# Nanobody edits against a Jeotgalibacillus diaminopimelate epimerase

A binding site made mostly of β-strands poses a mixed chemical problem. On this target, diaminopimelate epimerase from Jeotgalibacillus (possibly a single domain of it), backbone groups lie among aromatic, aliphatic and charged side chains. A binder has to cover the greasy parts without leaving polar groups buried and unpaired.

Target sequence: MFEDFRFYFDIHQVVATETDAYTVYVKTRILDHEKKEYFEGIVRVDLNPVGIFPKPADIAKSVAPNDLRRKLGMEIKRYIKPQRRFLYELA

Starting nanobody (VHH): QVQLQESGGGLVQAGGSLRLSCAASGRTISKYNMGWFRQAPGKEREFVAAVFSDGVSPYNADSVKGRFTISRDNAKNTVSLQMNSLKPEDTAVYYCAAIEGYGIMRGRFEYWGQGTQVTVSS

Backbone model:
């Protein structure tokens, strides 16, 4: 399964889209259970007062298996949530 | 169907500059994310730089940061790679590529050009 996959994230850019709304361009690397690069690229994440919303189209183009797509979405939210206010300052 | 054709390759001395161009036809590139890759003899094709359709900052490989600048001109349907401070290690065939997603790995790009040779002499 995908429990041994490793997820690494960095902030590429943050863009303000509307009042209190942002798109975060998250540099994303995924290593498989053999530590081989499975994916590298950008996943866009929308932030607004309601929450943190990784773009489904970006996730779908990053990884194919549905379980891995769900895990990527959860891992990105986990990465973004604690630093949310700092990201507003990067816009 | 997008057809890509690179140009601008050649022989240049170390420390010099070169500008590659990629002309696209068959479809406008306005909705595609575009990239440059390169392949040296005996090596795998490696990512160089990507420029995105939504205007966000380009994504450069660490080995070329500060030296190479990728840009796009949607009106002319072209992508360019300005290469400064060239090193012998930059010698390779350079390929233009297009994708609808944000992956920068070779296997994610859908359309490829034929390549243009860049040779940097010491």
């Amino acid at each position: 399964m995908f429990e041994d996959f490793r997820f690494y994230f960095d902030i590429h850019q943050v863009v303000a889209t509307e009042t209190d709304a942002y798109t975060v361009y998250v540099k994303t690397r995924i290593l498989d259970h053999e530590k081989k690069e499975y994916f590298e690229g950008i996943v866009r994440v929308d932030l607004n007062p309601v929450g943190i919303f990784p773009k489904p189209a970006d996730i779908a183009k990053s990884v194919a298996p549905n379980d891995l797509r769900r895990k990527l979405g959860m891992e990105i939210k986990r990465y973004i949530k604690p630093q949310r206010r700092f990201l507003y300052e990067l816009a | 169907q997008v057809q890509l054709q690179e140009s601008g390759g050649g022989l240049v001395q170390a420390g010099g500059s070169l500008r590659l161009s990629c002309a696209a036809s068959g479809r406008t590139i306005s909705k595609y994310n575009m990239g440059w890759f390169r392949q040296a003899p005996g090596k795998e094709r490696e990512f160089v730089a990507a420029v995105f359709s939504d205007g966000v900052s380009p994504y450069n490989a660490d080995s070329v940061k500060g030296r190479f600048t990728i840009s796009r001109d949607n009106a002319k349907n072209t992508v360019s790679l300005q290469m400064n401070s060239l090193k012998p290690e930059d010698t390779a065939v350079y390929y233009c590529a297009a994708i609808e997603g944000y992956g920068i790995m070779r296997g994610r790009f859908e359309y490829w050009g034929q390549g243009t040779q860049v040779t940097v002499s010491s």

All structures and binding effects here came from computational prediction, not from experiments. Residues are numbered sequentially along each chain, not by an antibody scheme. Each trial edited the reference, meaning the best design so far, and was compared with it. The starting nanobody, which met the target through its CDR2 and CDR3 loops, was the first reference.

## 1. S57P

Binder S57, in CDR2, hydrogen-bonded through its backbone to target H12 and Q13, with a further bond to Q13. Proline was predicted to be very harmful, and the binder no longer had a reliable placement. Proline lacks an amide hydrogen and restricts the backbone, which probably disrupted this pairing.

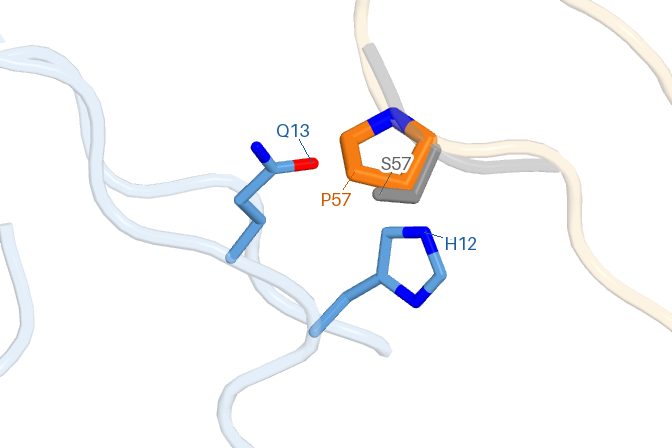
S57P beside target H12 and Q13, with the old side chain in gray, the new one in orange and target residues in blue. Dashes in these pictures mark polar contacts in a single prediction; only those that persist from model to model count as bonds in the text.

## 2. I99S

Binder I99, in CDR3, had no consistent contact with the target. With serine, the modelled interaction became much weaker and the binding mode uncertain. Contacts did not explain this, though a polar group here may have unsettled the loop.

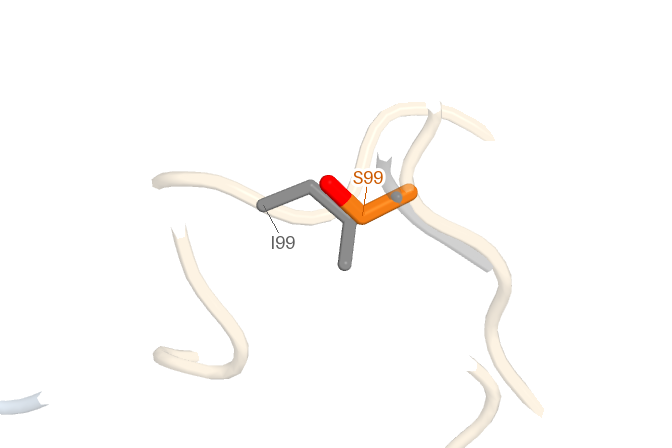
I99S, with no target residue near enough to draw.

## 3. Y102L

In CDR3, binder Y102 lay against target I42 and R44 and made a backbone-to-backbone hydrogen bond with I42. Leucine weakened the modelled interaction sharply. No dependable pose emerged, suggesting that a branched aliphatic group could not replace the flat ring.

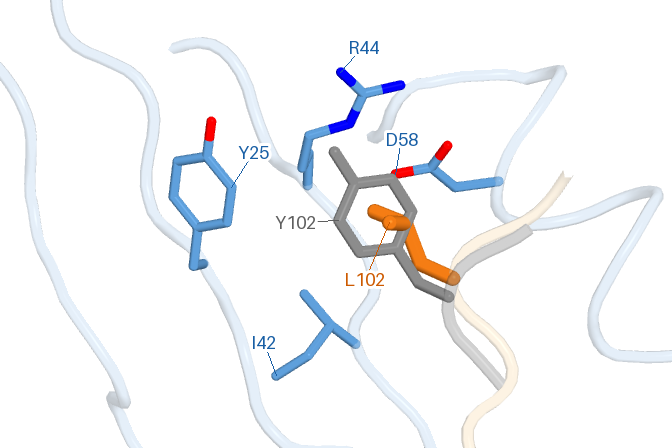
Y102L with target Y25, I42, R44 and D58.

## 4. R108T

Binder R108, in CDR3, hydrogen-bonded to the backbone of target Y38, K61 and S62 and rested on F39. Threonine was predicted to be helpful, and the variant became the reference. T108 had no persistent target contact, so new bonds did not account for the gain. Immobilising and desolvating arginine near target K61 may have cost more than its bonds returned.

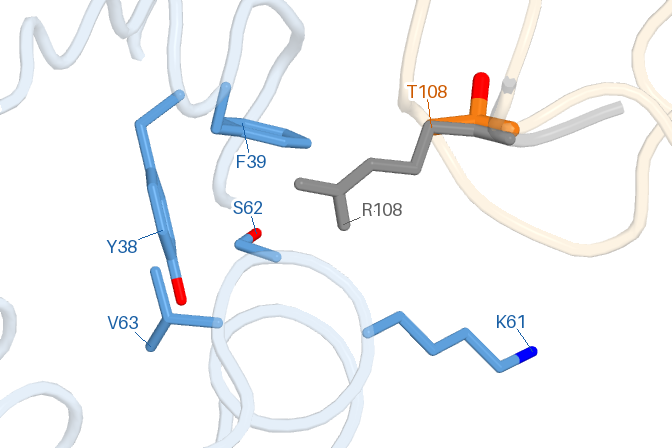
R108T with target Y38, F39, K61, S62 and V63.

## 5. Y102F

In the new reference, binder Y102 touched target Y25 as well as I42 and R44. Removing its hydroxyl made the modelled interaction far weaker. F102 kept the backbone bond and the I42 and R44 contacts but lost Y25. Tyrosine's extra reach or polarity apparently mattered, although no hydrogen bond from its hydroxyl was seen.

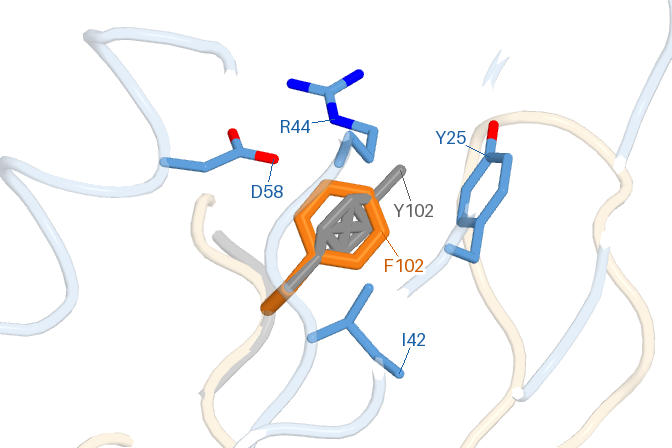
Y102F among target Y25, I42, R44 and D58.

## 6. F52I

Binder F52, in CDR2, only grazed target H12 and I42. The prediction for isoleucine was strongly harmful, with no settled binding mode. Such light contacts hardly explained the loss, so the ring may have supported the binder's own loops.

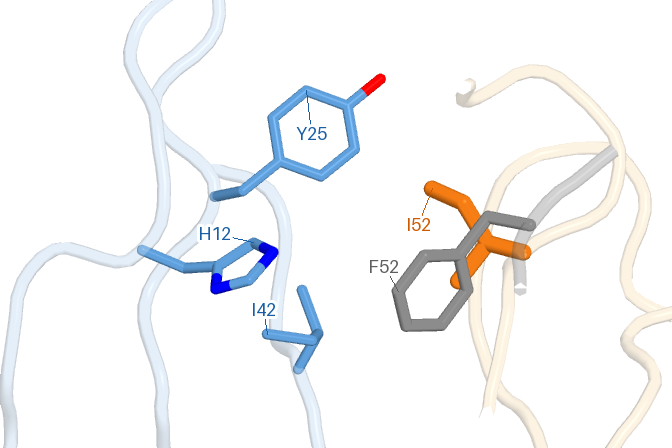
F52I near target H12, Y25 and I42.

## 7. Y59R

Binder Y59, in CDR2, leaned on target K27 and I42 and hydrogen-bonded to E40. Arginine left the modelled interaction much weaker, and the complex could not be placed with confidence. Although it could in principle pair with E40, it probably covered I42 poorly and brought positive charge close to K27.

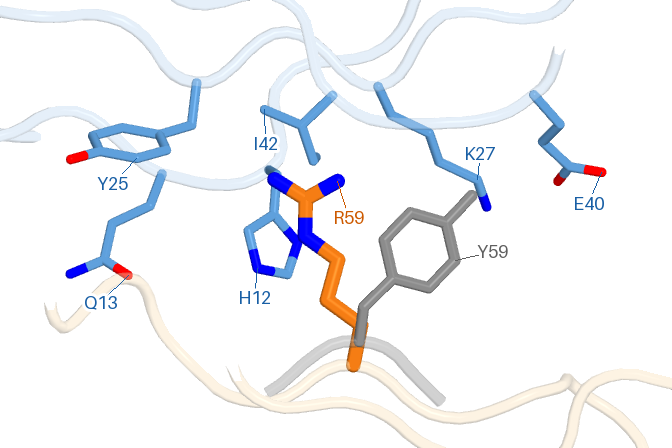
Y59R with target H12, Q13, Y25, K27, E40 and I42.

## 8. Y59K

Lysine was tried in place of the same tyrosine, the neighbour of target K27, E40 and I42. It was predicted to be very harmful. The pose was again uncertain, consistent with a patch that suited a ring better than a flexible cation.

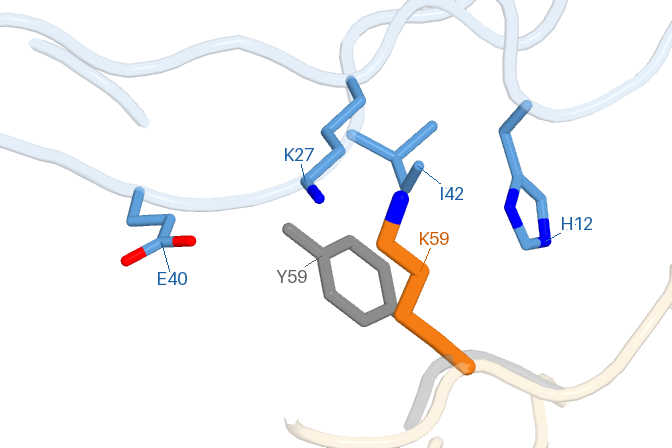
Y59K with target H12, K27, E40 and I42.

## 9. F52Y

This edit added a hydroxyl to binder F52, which brushed target H12 and I42. The modelled interaction weakened greatly. Y52 sat against I42, but the binder shifted, perhaps because the original arrangement had no room for the hydroxyl.

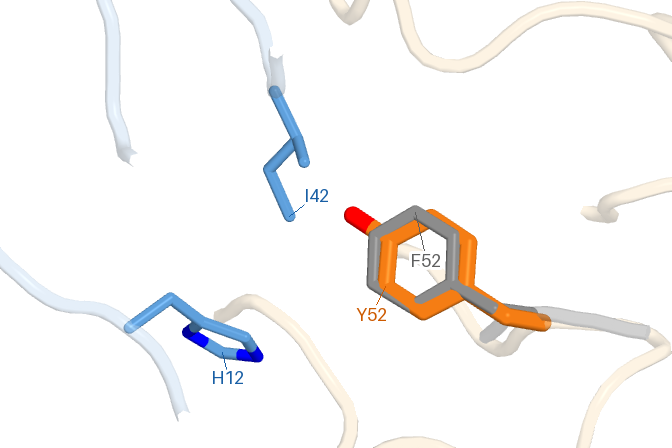
F52Y beside target H12 and I42.

## 10. E100R

Binder E100, in CDR3, made a backbone hydrogen bond to target K61. Reversing its charge was predicted to do severe harm. The binder moved, and R100 found no lasting target contact. Repulsion from K61 was a plausible cause.

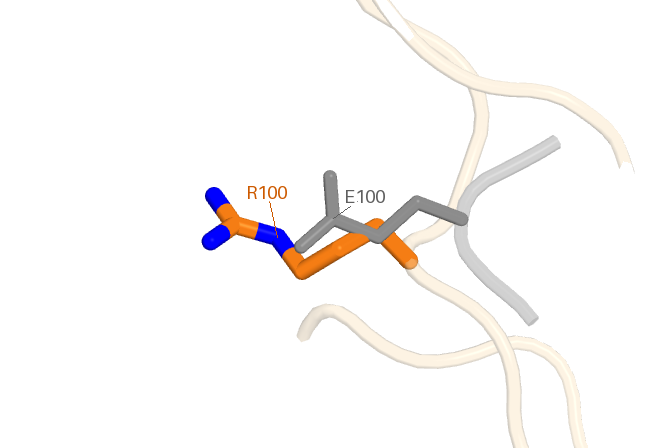
E100R, with no target residue close enough to show.

## 11. S57R

Arginine replaced binder S57, the hydrogen-bond partner of target H12 and Q13. The edit was predicted to be harmless but no real help, so the reference stayed. R57 kept both backbone pairings, added a bond to the H12 backbone and lay along Q13, while binder M105 lost contact with target E37. The preserved backbone bonds probably mattered most.

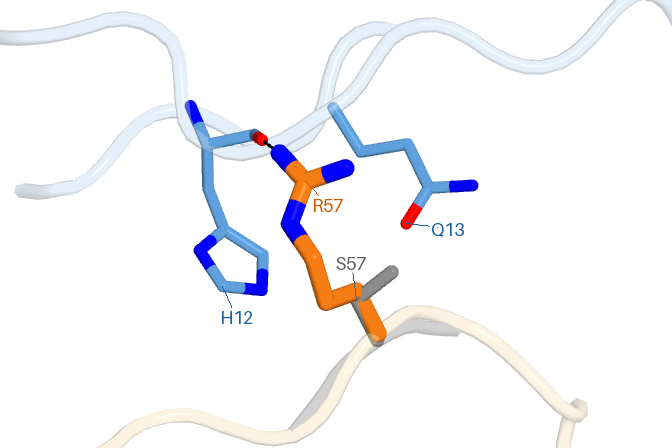
S57R with target H12 and Q13.

## 12. Y59W

Tryptophan replaced binder Y59, which touched target K27 and I42 and bonded to E40. The modelled interaction grew stronger, and the edit was carried forward with R108T. W59 spread across K27, E40, G41 and I42, while the E40 hydrogen bond and binder I104's contact with G41 disappeared. Since glycine leaves the strand surface open, broader coverage by the indole probably outweighed those losses.

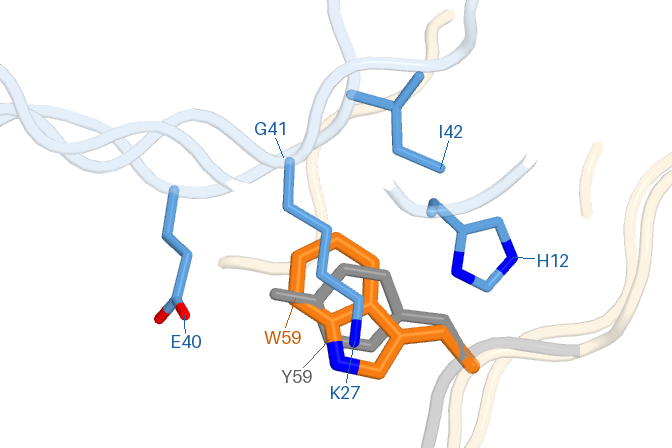
Y59W with target H12, K27, E40, G41 and I42.

## 13. S57H

Binder S57, still bonded to target H12 and Q13, was changed to histidine. The modelled interaction was essentially unchanged, and serine was retained. H57 preserved the backbone bonds and rested against Q13. With the arginine and proline results, this suggested that the position worked chiefly through its main chain.

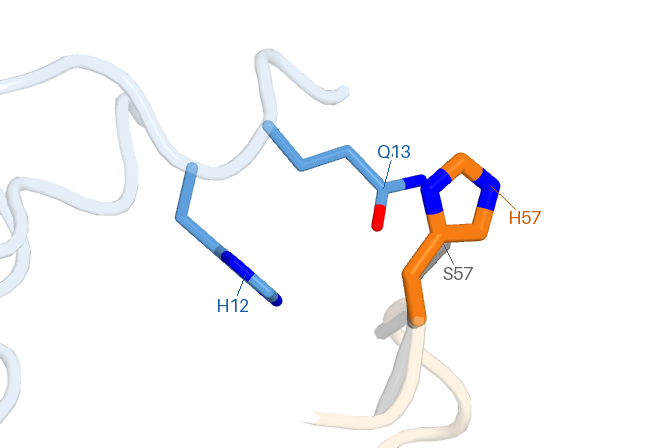
S57H next to target H12 and Q13.

## 14. I99A

Binder I99, still without a regular target contact, was shortened to alanine. This was predicted to be helpful and joined R108T and Y59W in the reference. A99 made no steady contact either, but binder T108 now touched target F39, hinting that CDR3 had settled differently. Serine is similarly small, so its earlier loss may have reflected polarity, although it was tried in a different reference.

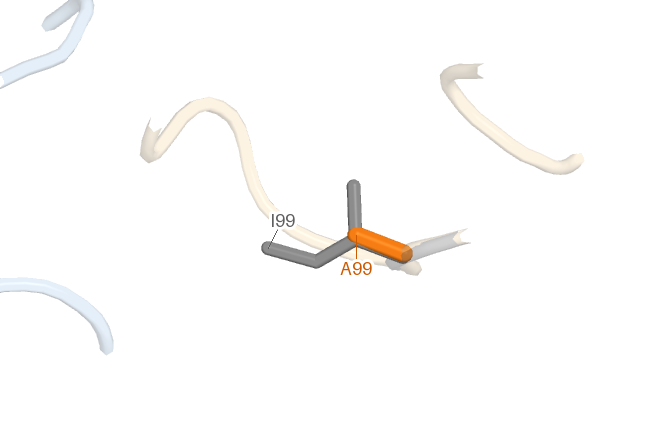
I99A, with no target residue within drawing range.

## 15. D54L

In CDR2, binder D54 both contacted and hydrogen-bonded to target Y25. With leucine, the modelled interaction was far weaker. L54 only skimmed Y25, and binder T108 lost target F39. Leucine cannot accept a side-chain hydrogen bond, which likely removed a polar anchor.

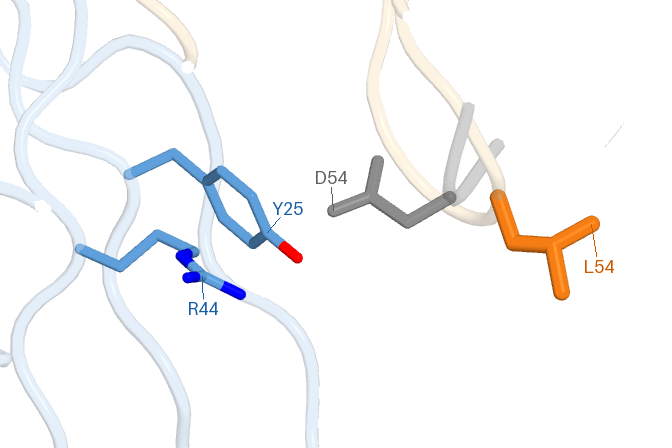
D54L with target Y25 and R44.

## 16. Y102K

Lysine replaced binder Y102, which spanned target Y25, I42 and R44 and paired with the I42 backbone. The predicted effect was very harmful, with no trustworthy pose. Losing the tyrosine may have been enough, and a positive charge near R44 could have added to the cost.

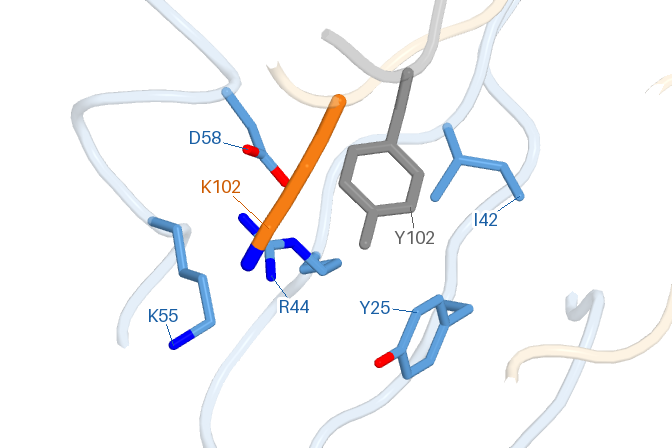
Y102K with target Y25, I42, R44, K55 and D58.

## 17. F52I

This edit was repeated in the current reference, where binder F52 sat more fully against target I42. The modelled interaction again became much weaker, and the placement was unresolved. Together with F52Y, this suggested a space closely fitted to phenylalanine.

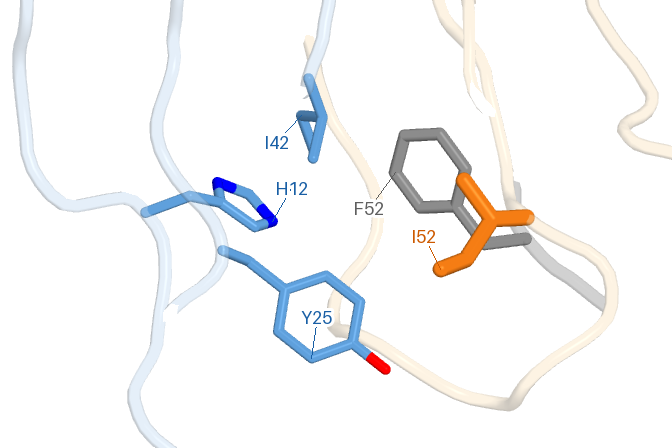
F52I alongside target H12, Y25 and I42.

## 18. Y102I

Isoleucine took the place of binder Y102 over target Y25, I42 and R44. It was predicted to be highly harmful, and no clear binding mode remained. Every replacement tried here had lost heavily, so both ring and hydroxyl appeared to be needed.

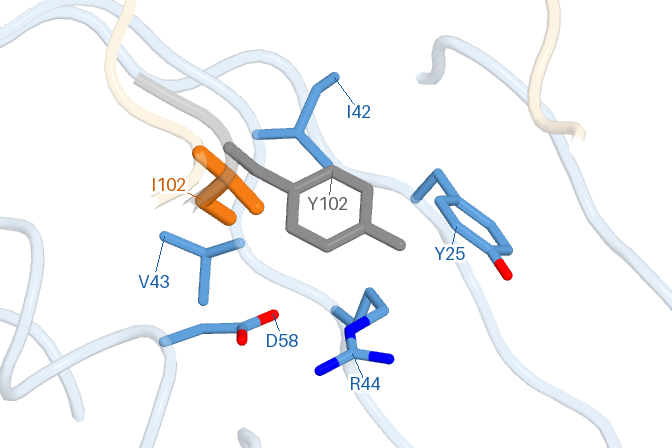
Y102I with target Y25, I42, V43, R44 and D58.

## 19. P58S

Binder P58, in CDR2, made only glancing contact with target H12. Serine greatly weakened the modelled interaction and left the pose in doubt. The contact alone offered little explanation, but proline may have held its binder neighbours S57 and W59 in position.

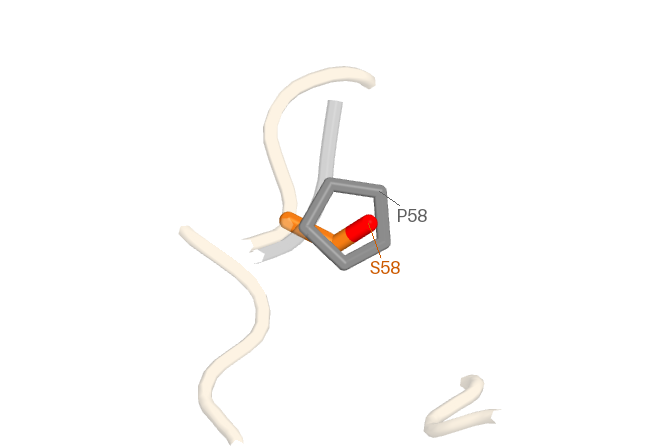
P58S, with no target residue near enough to appear.

## The final design

The best design carried Y59W, I99A and R108T. Its modelled interaction was much stronger than that of the starting nanobody, and its interface was predicted with confidence.

Final sequence: QVQLQESGGGLVQAGGSLRLSCAASGRTISKYNMGWFRQAPGKEREFVAAVFSDGVSPWNADSVKGRFTISRDNAKNTVSLQMNSLKPEDTAVYYCAAAEGYGIMRGTFEYWGQGTQVTVSS

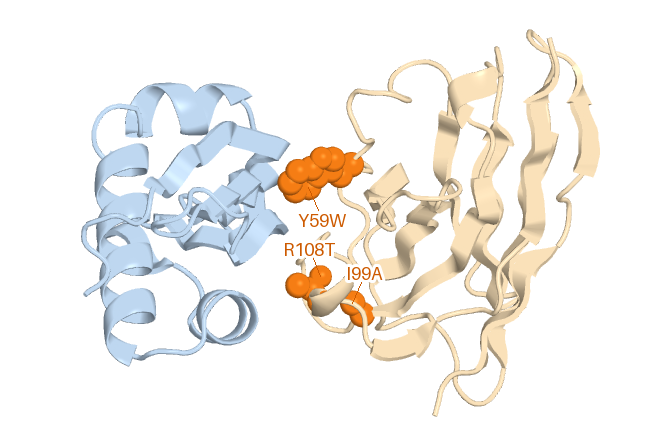
The final complex, with the target in pale blue, the binder in pale orange and side chains that differ from the start as orange spheres.

## What the target wants from a binder

The predictions favored backbone pairing with the target's strands: binder position 57 with H12 and Q13, Y102 with I42, and I104 with E40. Around target I42 they favored specific aromatic side chains on the binder, namely phenylalanine at 52, tryptophan at 59 and tyrosine at 102. Binder D54 supplied a hydrogen bond to target Y25. Binder V56 covered target Q13 and Y25, and binder M105 lay along target E37 to E40, though neither these two nor I104 were edited.

Elsewhere on the binder, the predictions favored keeping P58 and E100, with a small nonpolar residue at 99 and threonine over arginine at 108. Position 57 accepted serine, arginine or histidine. The changes predicted to be worth avoiding were proline at 57, serine at 58 or 99, leucine at 54, positive charge at 59, 100 or 102, aliphatic replacements at 52 or 102, and even swaps between phenylalanine and tyrosine at those last two positions.